A helical minibinder for ribosomal protein uS19c

A tyrosine stands out from a strand of our target, small ribosomal subunit protein uS19c. Just before it in the chain come a leucine, a proline and an isoleucine, and nearby loops carry charged side chains. Our binder, 64 residues long, lays two helices across this surface. All the structures and binding outcomes here are computational predictions, and none has been measured.

The target sequence is: MARSSKRGPFVANHLIREIRNLNIQKKRKLITTWSRASAIVPIMIGHTIAVHNGREHLPIYVTDRMVGHKLGEFVPTRNFRGHAKSDKGSRR

The starting binder is: DEELQEEISTFLILKRAGRRYSKENGDFAEFYRGNLEAFFEGIAKKFGLSDEELERLIEEKENQ

Folding the sequences together gives this model.
């Protein structure tokens, strides 16, 4: 029973399992997931993951710079555009 | 050879998705460009290709 989710990264079990299977086979194919809350971990580097954005699965290529972030950070949703200070950014 | 072709095909999938996404969300267009460049560099390094060779192969596949 988890007491604090902030202590360890959450990664959906199906995602971990799929990546491990692909690594064993030494293959890379597009991995589809709805789990925007999954953290990016090192075993994912070099894989392409299609993450659902509310309309479609948007593929992203996982790099080492992305480790420690969540998949959803790189795949905005309709609600994500609600970042208060990023309205075209060129103002102010 | 066959592995290279699969990687180029995945690259094109990423490129096409990024182009569409960039039209809808300019704030993340820069991320997608960098993401695509990282993939390109990864392919070139893995298969020992120059940038020009890989660009040519990608264009050939894209024009199929």
């Amino acid at each position: 029973m988890a007491r604090s989710s902030k202590r360890g990264p959450f990664v959906a079990n199906h995602l971990i399992r799929e990546i491990r299977n692909l690594n064993i086979q030494k293959k890379r194919k597009l991995i589809t997931t709805w789990s925007r809350a999954s953290a990016i971990v090192p075993i994912m580097i070099g894989h392409t993951i299609a993450v659902h954005n509310g309309r479609e699965h948007l593929p992203i290529y996982v790099t080492d710079r992305m480790v420690g972030h969540k998949l959803g950070e790189f795949v905005p949703t309709r609600n994500f555009r609600g970042h208060a200070k990023s309205d075209k950014g060129s103002r102010r | 050879d066959e592995e290279l072709q699969e990687e180029i095909s995945t690259f094109l999938i990423l490129k096409r998705a990024g182009r569409r996404y960039s039209k809808e969300n300019g704030d993340f267009a820069e991320f997608y460009r960098g993401n695509l460049e990282a993939f390109f560099e990864g392919i070139a390094k893995k298969f020992g290709l120059s940038d020009e060779e890989l660009e040519r192969l990608i264009e050939e596949k894209e024009n199929q």

We make each variant from the best binder so far, the parent, and compare the two.

We begin with Y32D, in the second helix, where the binder's Tyr32 hydrogen-bonds to the backbone of target Pro59. Computed binding goes down sharply, and the binder cannot be placed reliably. Aspartate is probably too short to reach that backbone, and it lacks tyrosine's hydroxyl donor.

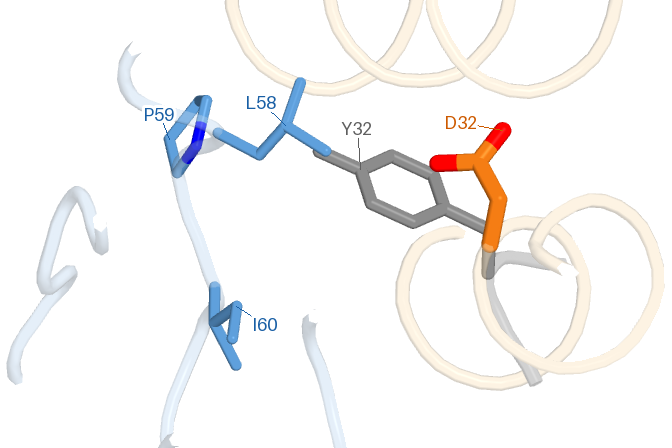
Y32D beside target Leu58, Pro59 and Ile60, with the old side chain gray, the new one orange and target residues blue. Each close-up shows one of several predicted models, with close polar atoms joined by dashes; the discussion ignores those that don't recur across predictions.

Y21Q changes a first-helix tyrosine that rests against target Leu58 and Pro76. This variant is predicted to bind more tightly and becomes the parent. Glutamine touches the same residues, so the contacts do not explain the gain.

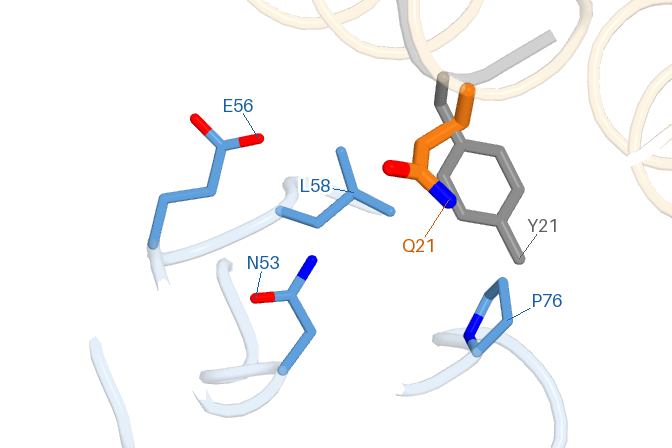
Y21Q with target Glu56, Leu58 and Pro76.

Now take E6R/F28M/F39M. The binder's Glu6 grazes target Arg28 and Lys29, while its Phe28 meets target Pro76 and its Phe39 meets target Tyr61. Together the mutations are predicted to improve binding, and all three carry forward. Each new side chain keeps the same partners, and contacts seen in the starting design return: binder Leu14 with target Ile60, and binder Tyr32 with the target backbone. Flexible methionines may help the helices settle, but we cannot credit any one mutation.

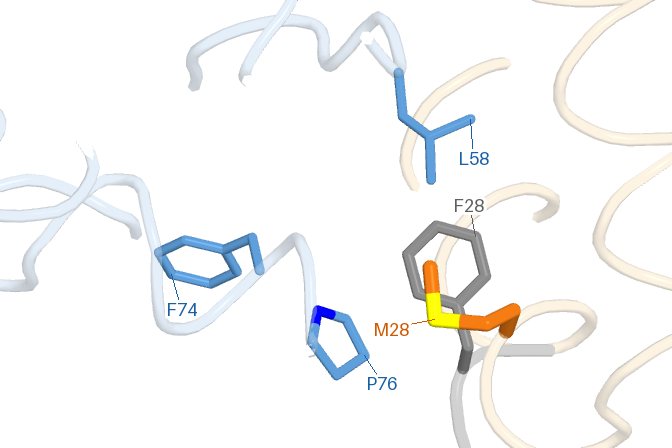
F28M with target Leu58, Phe74 and Pro76.

N35R replaces a second-helix asparagine that lies against target Tyr61 and hydrogen-bonds to its backbone. The variant is predicted to bind far more weakly. No dependable arrangement emerges, perhaps because arginine is too long for a spot where a small amide meets the strand.

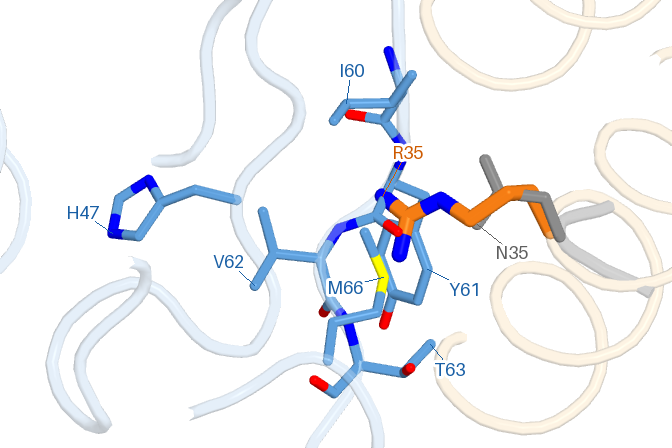
N35R laid onto the parent's pose, near target Ile60, Tyr61 and Met66.

Back in the first helix, R20P alters an arginine that forms a salt bridge with target Glu56. The mutation is predicted to impair binding. Proline makes no lasting contact, and binder Gln21 loses target Leu58. The cost probably reflects both the missing charge pair and proline's tendency to distort a helix.

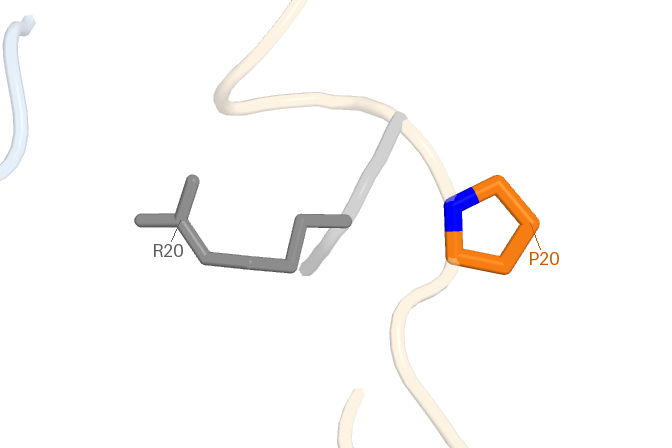
R20P with the parent laid onto the new pose, and no target residue close enough to draw.

A17D sits one turn earlier, where alanine nestles against target Pro59. Computed binding falls a long way, leaving no trustworthy model of the complex. A likely reason is that aspartate pushes extra bulk and a charge against a nonpolar ring.

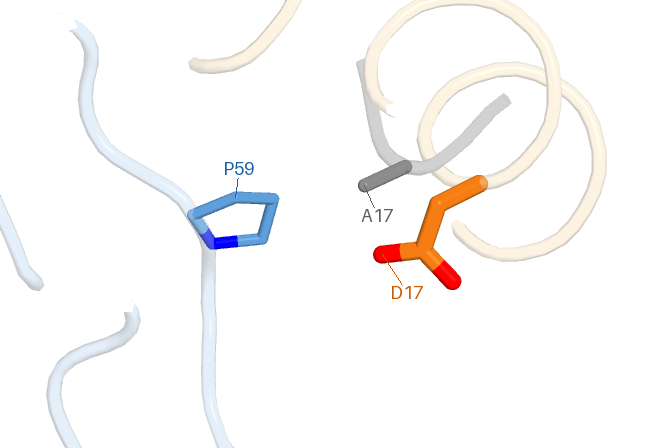
A17D beside target Pro59.

With A38M we change another alanine, this one in the second helix and touching target Tyr61. Predicted binding is about the same, and the parent stays. Methionine keeps that contact and also reaches target Thr63, so there seems to be room here but little reward for filling it.

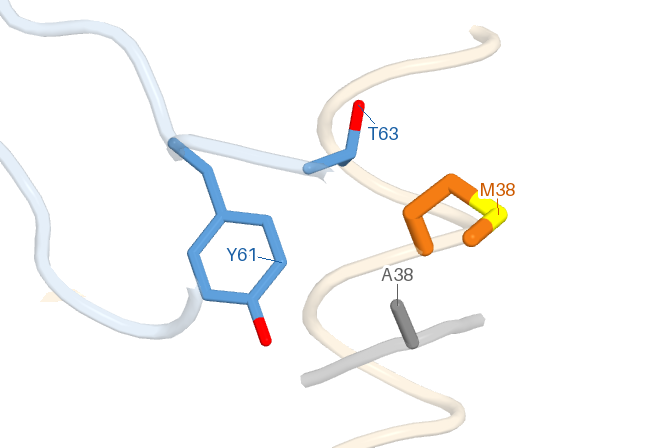
A38M with target Tyr61 and Thr63.

Next door, M39W replaces a methionine that also leans on target Tyr61. This is predicted to impair binding greatly. Tryptophan keeps the tyrosine and adds target Arg28, but the whole binder shifts. Its Leu14 gains target Thr48 and its Met28 gains target Phe74, while its Glu7 loses target Arg28 and its Phe31 loses target Ile60. The double ring appears too large for a space that accepts phenylalanine or methionine.

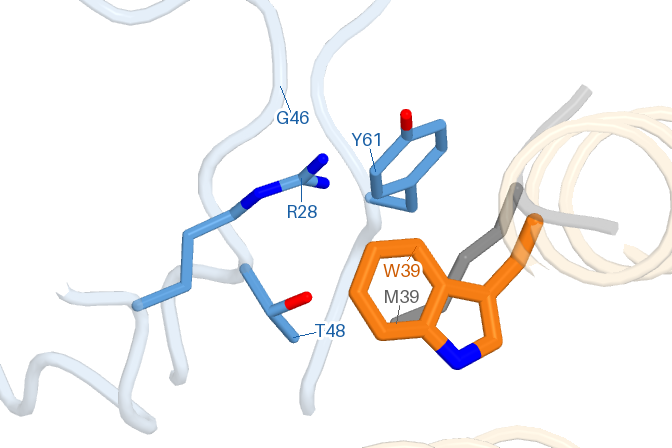
M39W with target Arg28, Thr48 and Tyr61.

T10I takes us to a first-helix threonine in contact with target Thr48. Computed binding goes up, and this variant is our new parent. Isoleucine holds that contact and adds target Arg28 and Lys29. Binder Arg6 now settles against target Arg28, and binder Ile13 against target Leu30. Presumably the larger, nonpolar side chain suits the hydrocarbon stems of arginine and lysine, which are charged only at their tips.

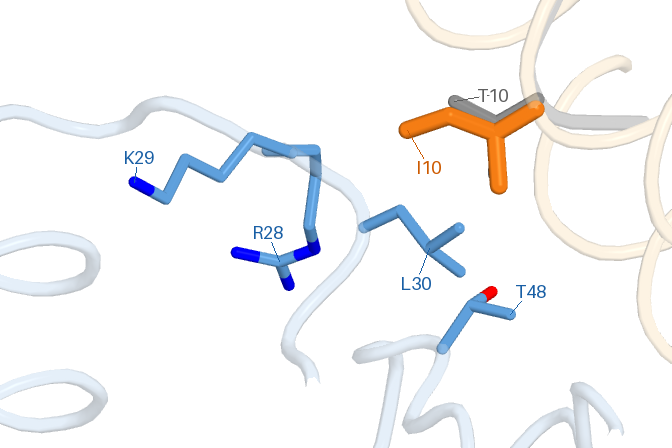
T10I with target Arg28, Lys29, Leu30 and Thr48.

L14V shortens a first-helix leucine that spans target Pro59 and Ile60. Computed binding holds roughly level, so we keep leucine. Valine reaches only the proline, but binder Ile13 now touches that ring too, which may compensate.

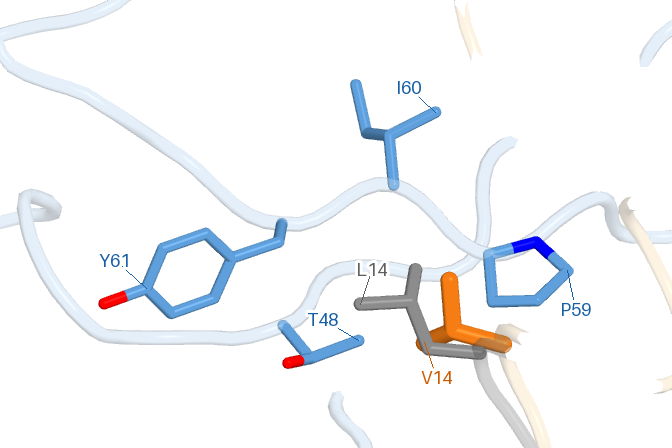
L14V with target Pro59, Ile60 and Tyr61.

Near the binder's amino terminus, E3D trims a glutamate lying against target Lys27. The prediction is essentially unchanged, and the parent stands. Aspartate only brushes the lysine, suggesting that close contact here contributes little.

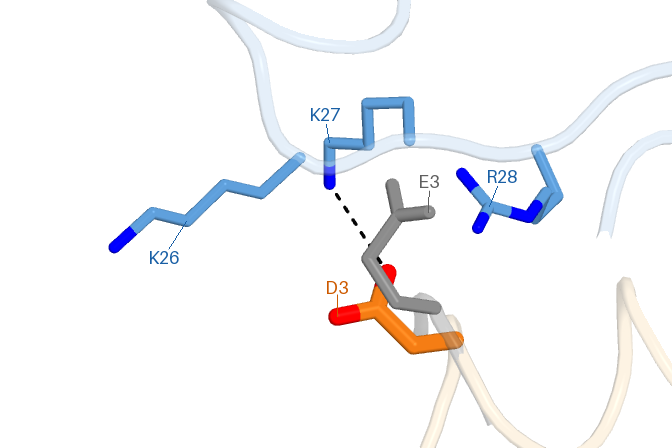
E3D with target Lys26, Lys27 and Arg28.

L14W returns us to the leucine over target Pro59 and Ile60. This variant is predicted to bind much more weakly, and its position on the target is uncertain. Tryptophan probably cannot fit between helix and strand as leucine and valine do.

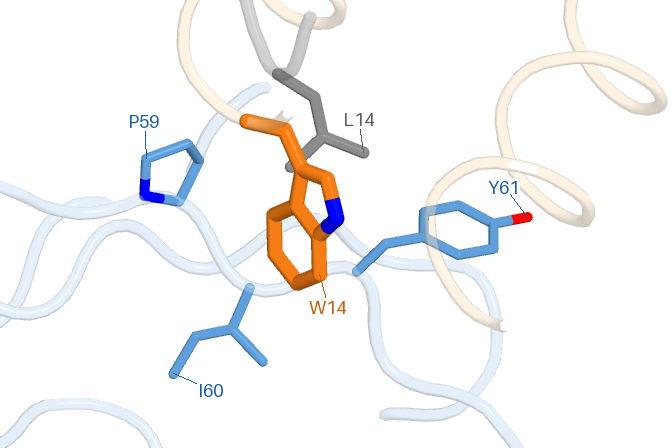
L14W with target Pro59, Ile60 and Tyr61.

L14M/N35Y/A38Y changes that same leucine, along with the asparagine bonded to the backbone of target Tyr61 and the alanine touching that tyrosine. Computed binding drops steeply, with no reliable placement of the binder. Crowding along the strand and loss of the hydrogen bond are both plausible, though we cannot separate the three mutations.

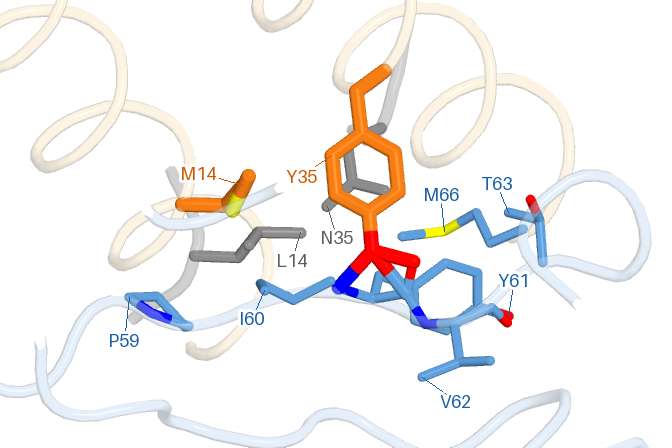
N35Y and L14M with target Pro59, Ile60, Tyr61 and Met66.

I10M swaps out the isoleucine that meets target Arg28, Lys29 and Thr48. The mutation is predicted to impair binding. Methionine keeps the lysine and threonine but misses the arginine, and binder Glu3, Arg6 and Ile13 lose their contacts with the same loop. Isoleucine's compact, branched shape may brace this region better than a flexible chain does.

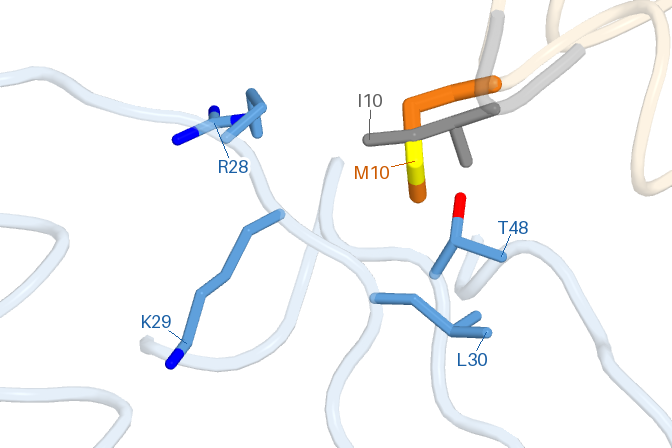
I10M with target Arg28, Lys29, Leu30 and Thr48.

What about I10Y, which puts a ring in place of that isoleucine beside target Arg28, Lys29 and Thr48? Computed binding goes down. Tyrosine touches target Arg28, Lys29 and Leu30 and hydrogen-bonds to that leucine's backbone, but gives up target Thr48. Binder Ile13 trades target Leu30 for Pro59, and binder Glu3 and Arg6 lose their hold on the loop. The new hydrogen bond apparently does not pay for the disturbed packing.

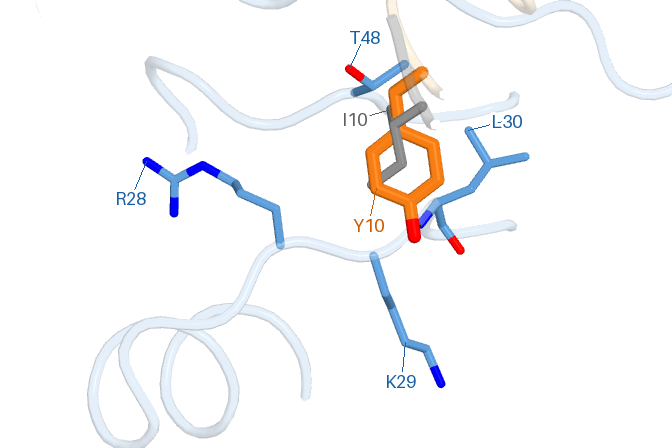
I10Y with target Arg28, Lys29, Leu30 and Thr48.

E24K reverses the charge of a first-helix glutamate that forms a salt bridge with target Arg55. Predicted binding hardly moves, and we retain the parent. Lysine finds no stable partner, binder Phe31 gains target Met66, and binder Glu3 loses target Lys27. The salt bridge may be worth little, as is common for charge pairs exposed to water.

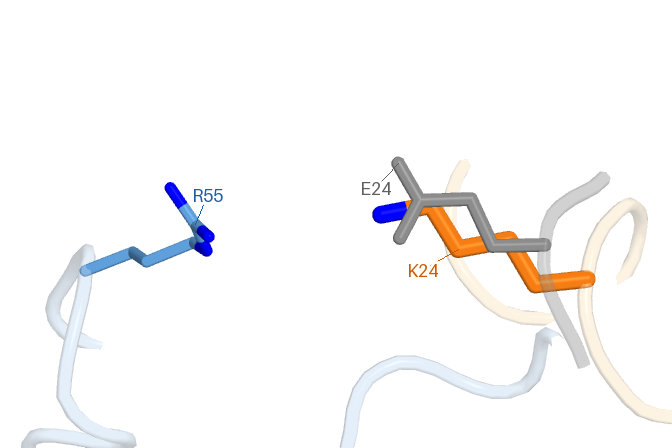
E24K beside target Arg55.

Our best design overall therefore carries E6R/T10I/Y21Q/F28M/F39M. It is predicted to bind far more tightly than the starting binder, and its interface is modelled with confidence.

Its sequence is: DEELQREISIFLILKRAGRRQSKENGDMAEFYRGNLEAMFEGIAKKFGLSDEELERLIEEKENQ

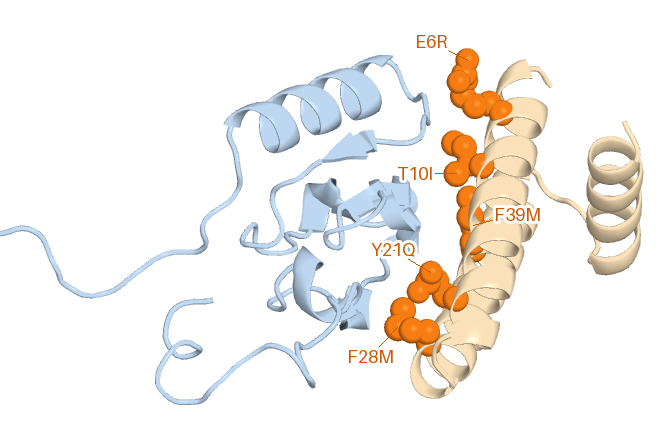
The final complex, with the target pale blue, the binder pale orange and side chains that differ from the start as orange spheres.

So what does this target want? Along its strand from Leu58 to Tyr61, the predictions favor a close fit: binder Tyr32 and Asn35 for backbone hydrogen bonds, a small alanine at position 17, and leucine or valine at 14. Against the target's basic loop and Thr48, they favor isoleucine at binder position 10 over threonine, methionine or tyrosine. They also prefer glutamine to tyrosine at binder position 21, and support keeping Arg20 opposite target Glu56. Binder Met28 and Met39, which cover target Pro76 and Tyr61, are favored only as a set with Arg6. Binder positions 3, 24 and 38 appear more forgiving.

The predictions argue against aspartate at binder positions 17 and 32, arginine at 35, proline at 20, and tryptophan at 14 or 39. On this surface, they favor side chains that fill the available space while leaving their neighbours' contacts in place.